Editing a helical minibinder against a bacterial HepT-like protein

The starting design is a 66-residue, three-helix minibinder that rests its second and third helices against the target, a bacterial HepT-like domain-containing protein.

Target: MDTGRLEILKIDIKRQLEVIQNIYDKIQQRCQNYQNNEERMESLAYQLHNLYCAFEDLMVIVANNFENQIYESPDWHIRLLKRMTEDITNIRPSLFSDECYPLLDELRSFRHWFRHAYSYQIDQEKLGIVLRKSLKLNELYKNDVQRFMDLLCQK

Starting design: MSERQRRVLRRAEREIRRIIRSGDDGERIARRKLQRIWEYLLRNFDDEDAAKVMYYARRLMRKALQ

Predicted complex (target, then binder):
């Protein structure tokens, strides 16, 4: 692997982790006061949707360095996430663990729902489930990304 | 909110209200038009402005699908 390419990748990853953490800060500000308030529920929902957008951007950064044609099919969002849980022999280790996968998949599903406007109402109970899974993900994903970067530096 | 963003919101509002008033669109056509408006709003607003705008738009779009 090209040393210059690896260094640029690490910089891009680090910058994207900062974006993710800034969104988590906004989620933390909203996590205690959304119940029974439609406007506050929308504010939290927007940030949870934005959170998955930022995780997907991280996955795209990694994919662009190791893979071609990310957008080859209509289900590329699902396939991208699944591929990031796989070691690809002689190319790259997995980005995310099997423990992170179901948490990320819940966020992906929520982002999809949020982007399709024909859904009329945010369900408070569903929003709470997505929130709790996003907070669990915050406990796990940084270790996964650090492991990924450590493995890339091995020869 | 910037003056440009206010114009974006007013345009989106007019288009949603047009869908409400027409009543002749089939559900699939109306949903496709609303989806384009939703995406238009999302790319023109971010952070706290986006949440308020999307809250308002969601409420208005529900009327268009009734």
């Amino acid at each position: 692997m090209d040393t210059g390419r690896l260094e640029i990748l690490k910089i891009d990853i680090k910058r994207q982790l900062e974006v993710i953490q800034n969104i988590y800060d906004k989620i933390q500000q909203r996590c205690q006061n959304y119940q029974n308030n439609e406007e506050r529920m929308e504010s939290l929902a927007y940030q949870l949707h934005n959170l998955y957008c930022a995780f997907e951007d991280l996955m795209v950064i990694v994919a662009n360095n190791f893979e071609n044609q990310i957008y080859e099919s209509p289900d590329w969002h699902i396939r991208l996430l699944k591929r990031m849980t796989e070691d690809i022999t002689n190319i790259r280790p997995s980005l995310f663990s099997d423990e992170c996968y179901p948490l990320l998949d819940e966020l992906r599903s929520f982002r999809h729902w949020f982007r399709h406007a024909y859904s009329y109402q945010i369900d408070q109970e569903k929003l709470g489930i997505v929130l709790r899974k996003s907070l669990k993900l915050n406990e796990l994903y940084k270790n996964d990304v650090q492991r990924f970067m450590d493995l890339l530096c091995q020869k | 909110m910037s003056e440009r963003q206010r114009r974006v919101l007013r345009r989106a509002e007019r288009e949603i209200r047009r869908i409400i008033r027409s009543g002749d669109d089939g559900e699939r056509i109306a949903r496709r038009k609303l989806q384009r408006i939703w995406e238009y709003l999302l790319r023109n607003f971010d952070d706290e402005d986006a949440a308020k705008v999307m809250y308002y738009a969601r409420r208005l779009m529900r009327k268009a699908l009734q």

The binder's Gln35 and Trp38 hydrogen-bond to the target backbone at Arg115 and Phe114, respectively. Its Leu42, Ala50, Ala51, Met54 and Tyr55 line a target helix spanning Glu38 to Tyr46, and its Arg58 forms a salt bridge with the target's Glu42. All structures and binding changes here are computational predictions, not observations. Edits always refer to the binder, and each mutant is built on and compared with the best design so far.

1. Problem: What does R58I do, given that Arg58 pairs with the target's Glu42? Solution: Predicted affinity falls sharply, and the model cannot place the binder reliably. Isoleucine has no charge to offer the glutamate, so losing the salt bridge is a likely cause.

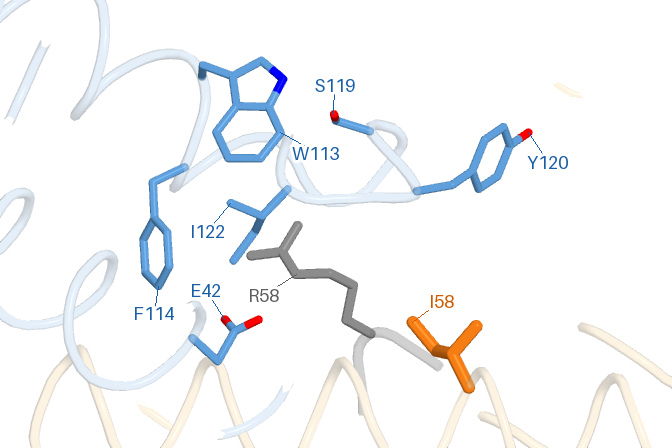
R58I near the target's Glu42, overlaid on the earlier pose, with the old side chain gray, the new one orange and target residues blue. Throughout, dashed lines are the polar contacts of just the one model drawn; the text counts only contacts that most of the models share.

2. Problem: Leu34 and Met61 have no lasting target contact, and Leu65 grazes the target's Tyr118. How does L34I+M61F+L65K fare? Solution: It is predicted to bind far worse, with no dependable pose. The edits may disturb the binder's own helix packing, but their effects cannot be separated.

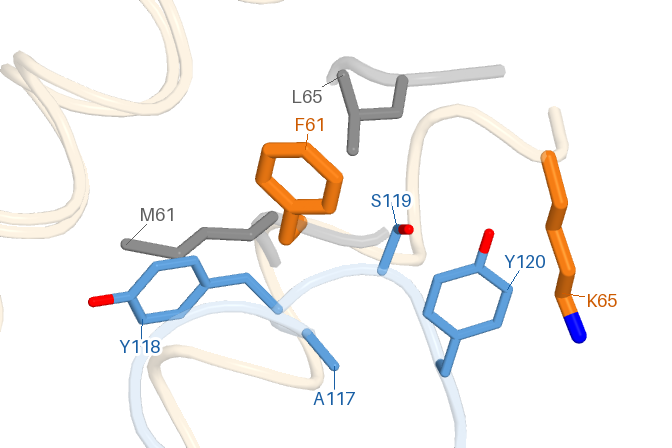
M61F and L65K beside the target's Ala117 to Tyr120.

3. Problem: Leu42 lies against the target's Tyr46 and Arg115, Asp46 brushes that tyrosine, and Tyr55 covers the target's Glu38, Glu39 and Glu42. What follows from L42W+D46M+Y55H? Solution: The predicted effect is strongly negative, and the binding mode becomes uncertain. Tryptophan may be too bulky for the leucine's place, though either other edit could contribute.

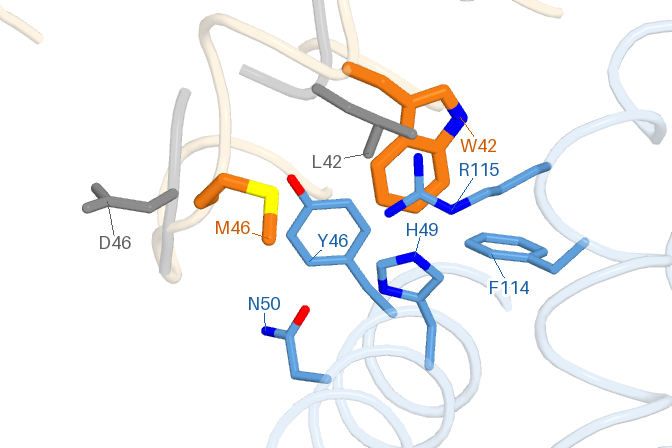
L42W and D46M near the target's Tyr46, Phe114 and Arg115.

4. Problem: Ser22 sits in a binder loop without steady target contact. What is the effect of S22D? Solution: Predicted affinity rises, and S22D is carried forward. Asp22 also stays off the target, while the binder's Leu42 loses its packing on the target's Arg115. The contacts do not explain the gain; aspartate might steady the loop.

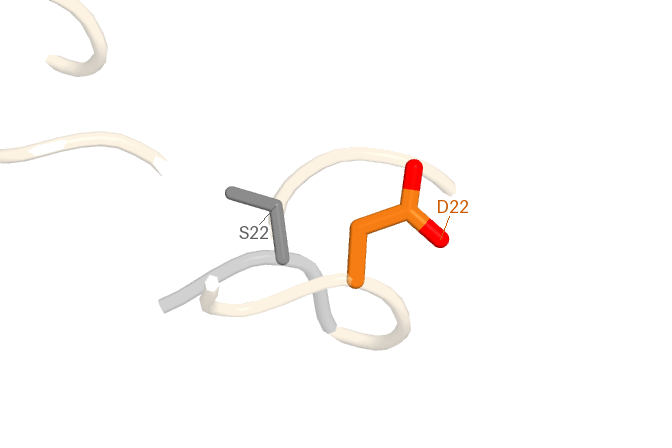
S22D, with no target residue close enough to draw.

5. Problem: Gln35 bonds to the target's Arg115 backbone and leans on its Tyr118, while Leu42 and Ala50 meet its Tyr46. What about Q35E+L42E+A50W? Solution: The modelled interaction gets much weaker, and no trustworthy pose emerges. Glutamate lacks glutamine's hydrogen-bond donor, and added charge and bulk may both suit the tyrosine poorly.

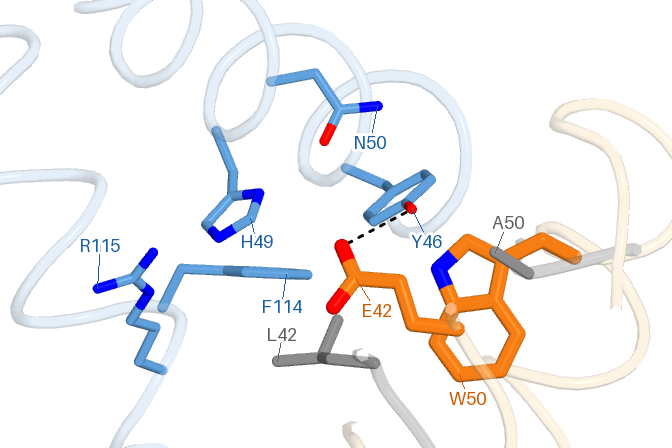
L42E and A50W around the target's Tyr46, His49 and Asn50.

6. Problem: How does F45L compare, when the loop residue Phe45 only skims the target's Tyr46? Solution: This mutant is predicted to bind worse. Leu45 touches just as lightly, but the binder's Arg31 loses a hydrogen bond to the target's Ser119, and Arg58 leaves the target's Ile122. The effect may be indirect.

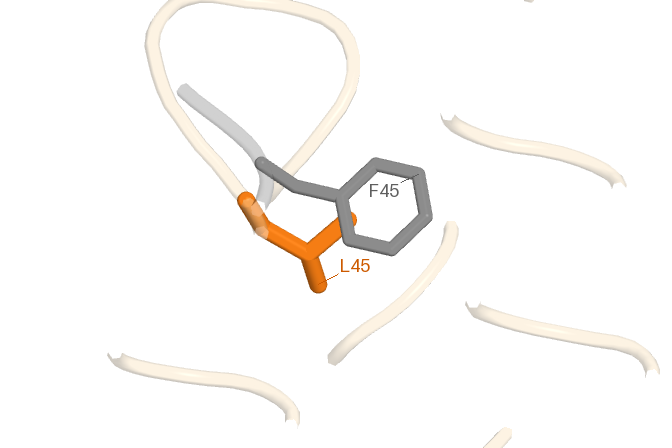
F45L, with no target residue near enough to show.

7. Problem: Arg31 hydrogen-bonds with the target's Tyr118 and Ser119, Glu48 grazes its Arg30, and Met54 rests on its Glu42. What does R31Q+E48R+M54Q bring? Solution: It is expected to reduce affinity greatly, and the binder's placement is unresolved. Arg48 might repel the target's arginine, or Gln54 might be too polar; neither edit is isolated.

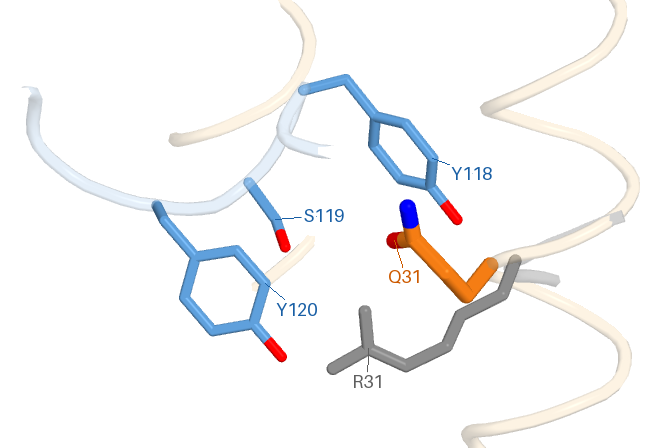
R31Q overlaid on the earlier pose beside the target's Tyr118, Ser119 and Tyr120.

8. Problem: What happens with F45G, which removes the side chain that brushes the target's Tyr46? Solution: Predicted affinity drops steeply. Gly45 still grazes the tyrosine, and the binder's Leu42 even gains packing on the target's Phe114 and Arg115. Contacts do not account for the drop; glycine may loosen the loop between the binding helices.

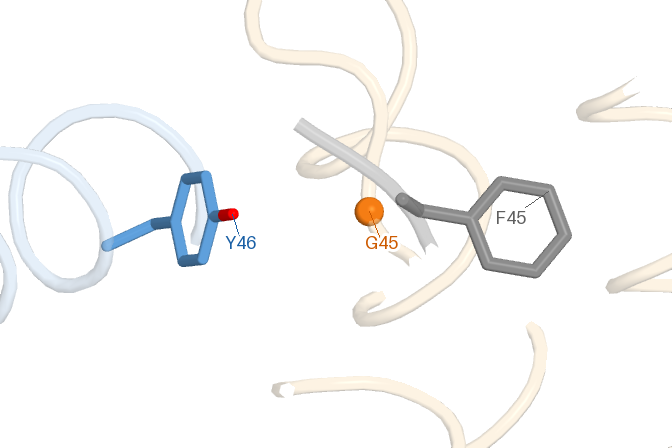
F45G next to the target's Tyr46.

9. Problem: Ala51 sits on the target's Ser43, Met54 on its Glu42, and Lys63 makes no steady contact. How does A51G+M54L+K63E do? Solution: Predicted binding is about unchanged, so the edits are set aside. Gly51 only skims the target helix, while Leu54 also reaches the target's Tyr46. The binder's Leu42 and Asp47 gain contacts and its Arg31 loses one, so the changes may cancel.

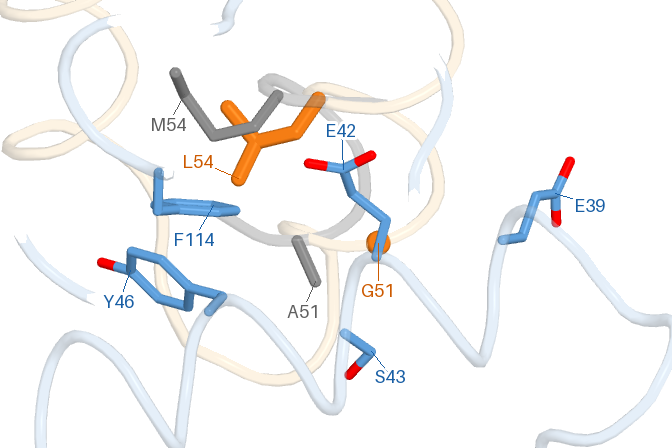
M54L and A51G facing the target's Glu42, Ser43 and Tyr46.

10. Problem: Gln35 engages the target's Arg115 and Tyr118, Lys52 brushes its Glu39, and Arg58 bridges to its Glu42 while bonding to its Ala117 and Tyr120 backbone. What comes of Q35N+K52R+R58A? Solution: The predicted effect is heavily negative. Asn35 bonds instead to the target's His116 and Tyr120, Arg52 has no steady partner, and Ala58 merely packs on that tyrosine. The binder's Arg31 and Leu34 leave the target's Tyr118. Losing Arg58's polar network is a plausible cause, consistent with R58I.

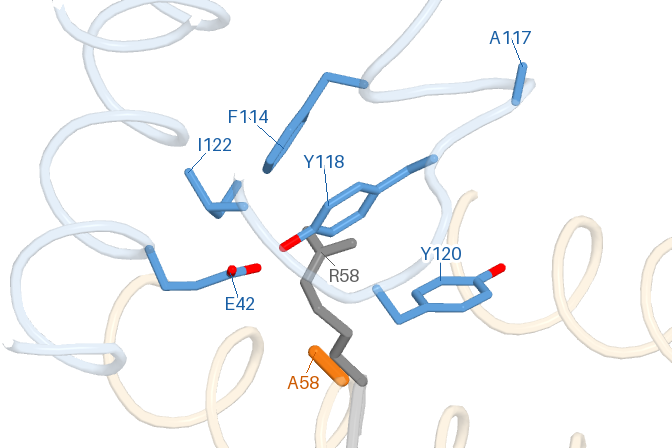
R58A amid the target's Glu42, Ala117, Tyr120 and Ile122.

11. Problem: Glu39 grazes the target's Arg115, Phe45 grazes its Tyr46, and Ala51 meets its Ser43. What does E39D+F45L+A51G yield? Solution: It is predicted to bind far better, and all three edits stay. Asp39 and Gly51 touch the target lightly, but Leu45 now packs on its Tyr46. The binder's Leu42 gains the target's Phe114 and Arg115, and Asp47 gains the target's Lys26, though some contacts elsewhere lapse. Smaller side chains may let the helices settle closer. F45L alone was unfavorable, so context appears to matter.

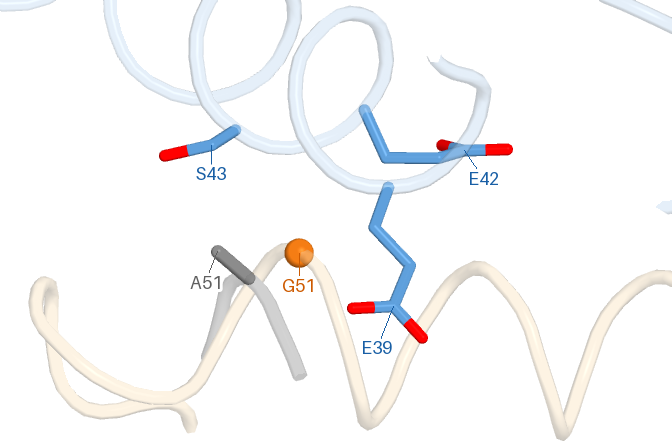
A51G opposite the target's Glu39, Glu42 and Ser43.

12. Problem: Arg31 makes a backbone hydrogen bond with the target's Tyr118, Leu42 nestles among its Tyr46, Phe114 and Arg115, and Gly51 skims its Glu39, Glu42 and Ser43. How does R31Y+L42E+G51H fare? Solution: The modelled interaction weakens drastically, leaving no reliable pose. Glu42 on the binder would bury a charge among aromatic rings, and His51 may crowd the target helix.

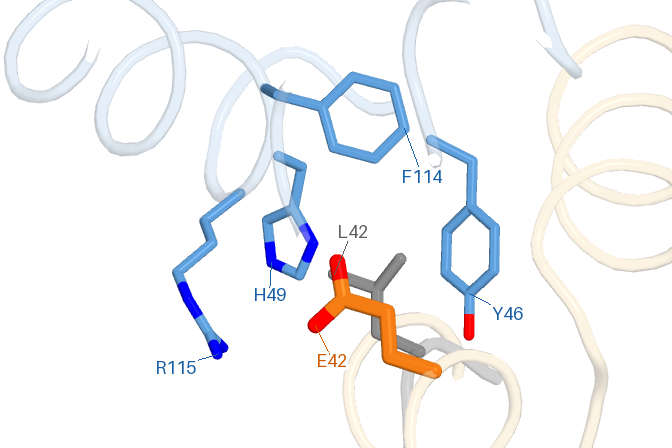
L42E overlaid on the earlier pose among the target's Tyr46, His49, Phe114 and Arg115.

13. Problem: Leu42 fills that same site, Asp47 engages the target's Lys26, Arg30 and Gln47, and Arg58 pairs with its Glu42. What does L42W+D47N+R58N do? Solution: Predicted affinity plunges, and the model finds no convincing arrangement. The asparagines cannot form the former salt bridges, which may compound any crowding by tryptophan.

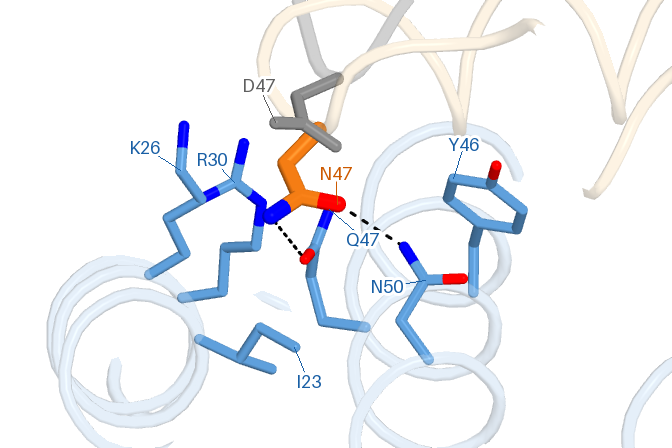
D47N near the target's Lys26, Arg30 and Gln47.

14. Problem: Ala30 has no steady partner, Met54 touches the target's Glu42, Tyr46 and Phe114, and Tyr55 lies on its Glu38 and Glu39, hydrogen-bonding to the former. What results from A30K+M54L+Y55A? Solution: The combination is expected to enhance affinity and is kept. Lys30 stays off the target, Leu54 keeps the target's Glu42 and Tyr46, and Ala55 still packs on the same glutamates. The binder's Leu42 gains a backbone hydrogen bond to the target's Tyr46. Less bulk may improve the fit, but no single edit can be credited.

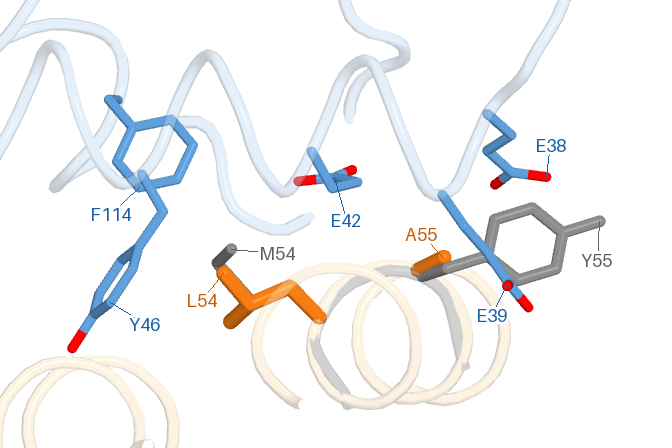
M54L and Y55A along the target's Glu38, Glu39, Glu42 and Tyr46.

15. Problem: Arg17 makes no lasting contact, Lys52 rests on the target's Glu39, and Arg59 brushes its Glu38. What about R17Y+K52R+R59K? Solution: The predicted effect is neutral, and nothing is carried forward. Tyr17 stays clear, Arg52 keeps the lysine's contact, and Lys59 forms a salt bridge with the target's Glu38, while the binder's Leu45 stops packing on the target's Tyr46. An exposed ion pair may add little.

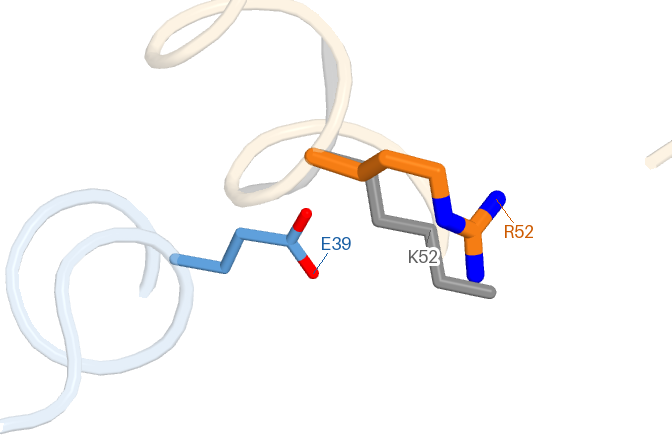
K52R beside the target's Glu39.

16. Problem: Leu45 packs against the target's Tyr46. How does L45Y compare? Solution: The mutant is predicted to bind worse. Tyr45 trades that packing for a backbone hydrogen bond, and the binder's Asp47 loses its bond to the target's Arg30, although Arg58 gains packing on the target's Tyr118. The larger ring may fit this version of the loop less well.

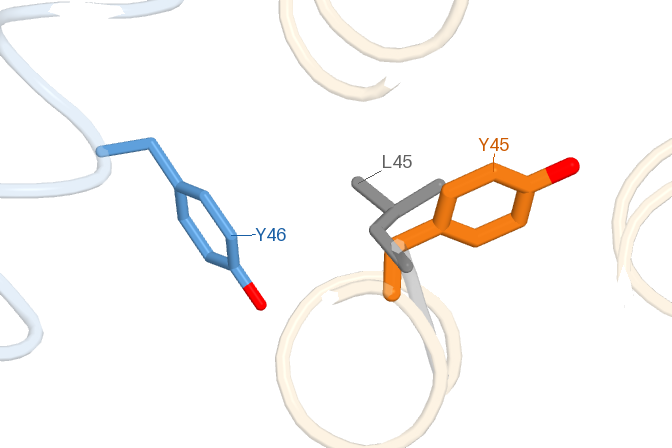
L45Y next to the target's Tyr46.

17. Problem: Ala55 sits against the target's Glu38 and Glu39. What does A55S change? Solution: Predicted affinity holds about level, so alanine stays. Ser55 only brushes the glutamates, and the binder's Leu45 and Asp47 each lose a contact. Either small side chain seems tolerable.

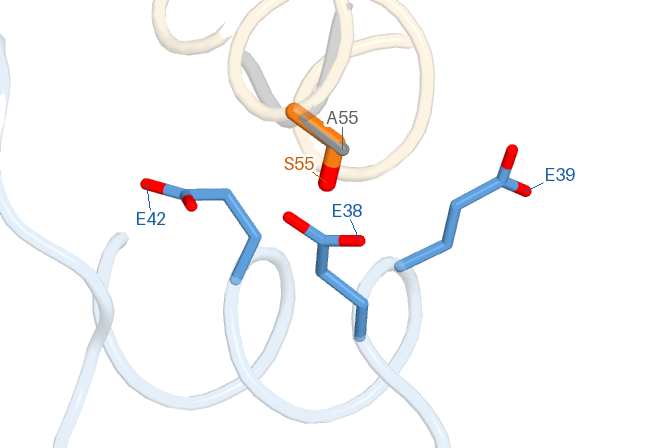
A55S facing the target's Glu38, Glu39 and Glu42.

The best design overall is mutant 14, carrying S22D+A30K+E39D+F45L+A51G+M54L+Y55A. It has a confidently modelled interface and is predicted to bind far better than the start.

Final design: MSERQRRVLRRAEREIRRIIRDGDDGERIKRRKLQRIWDYLLRNLDDEDAGKVLAYARRLMRKALQ

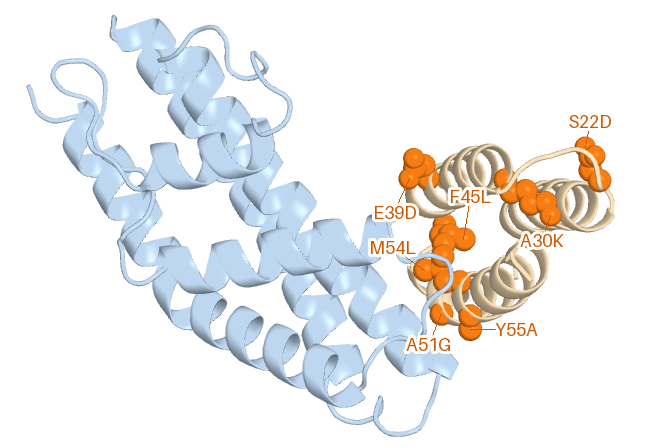
The final complex, with the target pale blue, the binder pale orange and side chains that differ from the start as orange spheres.

The predictions favor a nonpolar center with charged anchors around it. The binder's Leu42 fits among the target's Tyr46, His49, Phe114 and Arg115, with the binder's Leu45, Ala50 and Leu54 also covering that tyrosine. Arginine at binder position 58 is the best-supported anchor, pairing with the target's Glu42 and bonding to its Ala117 and Tyr120 backbone. The binder's Asp47 and Asp39 pair with the target's Lys26 and Arg115, respectively, while its Gln35 and Trp38 hydrogen-bond to the target backbone and pack on the target's Tyr118.

Small residues at binder positions 51 and 55 appear to suit the facing acidic helix, though they arrived with other edits, and aspartate is favored at position 22, off the interface. The predictions argue against removing Arg58 and against glycine or tyrosine at position 45. Tryptophan or glutamate at binder position 42 also looks unfavorable, though each was tried only in combinations.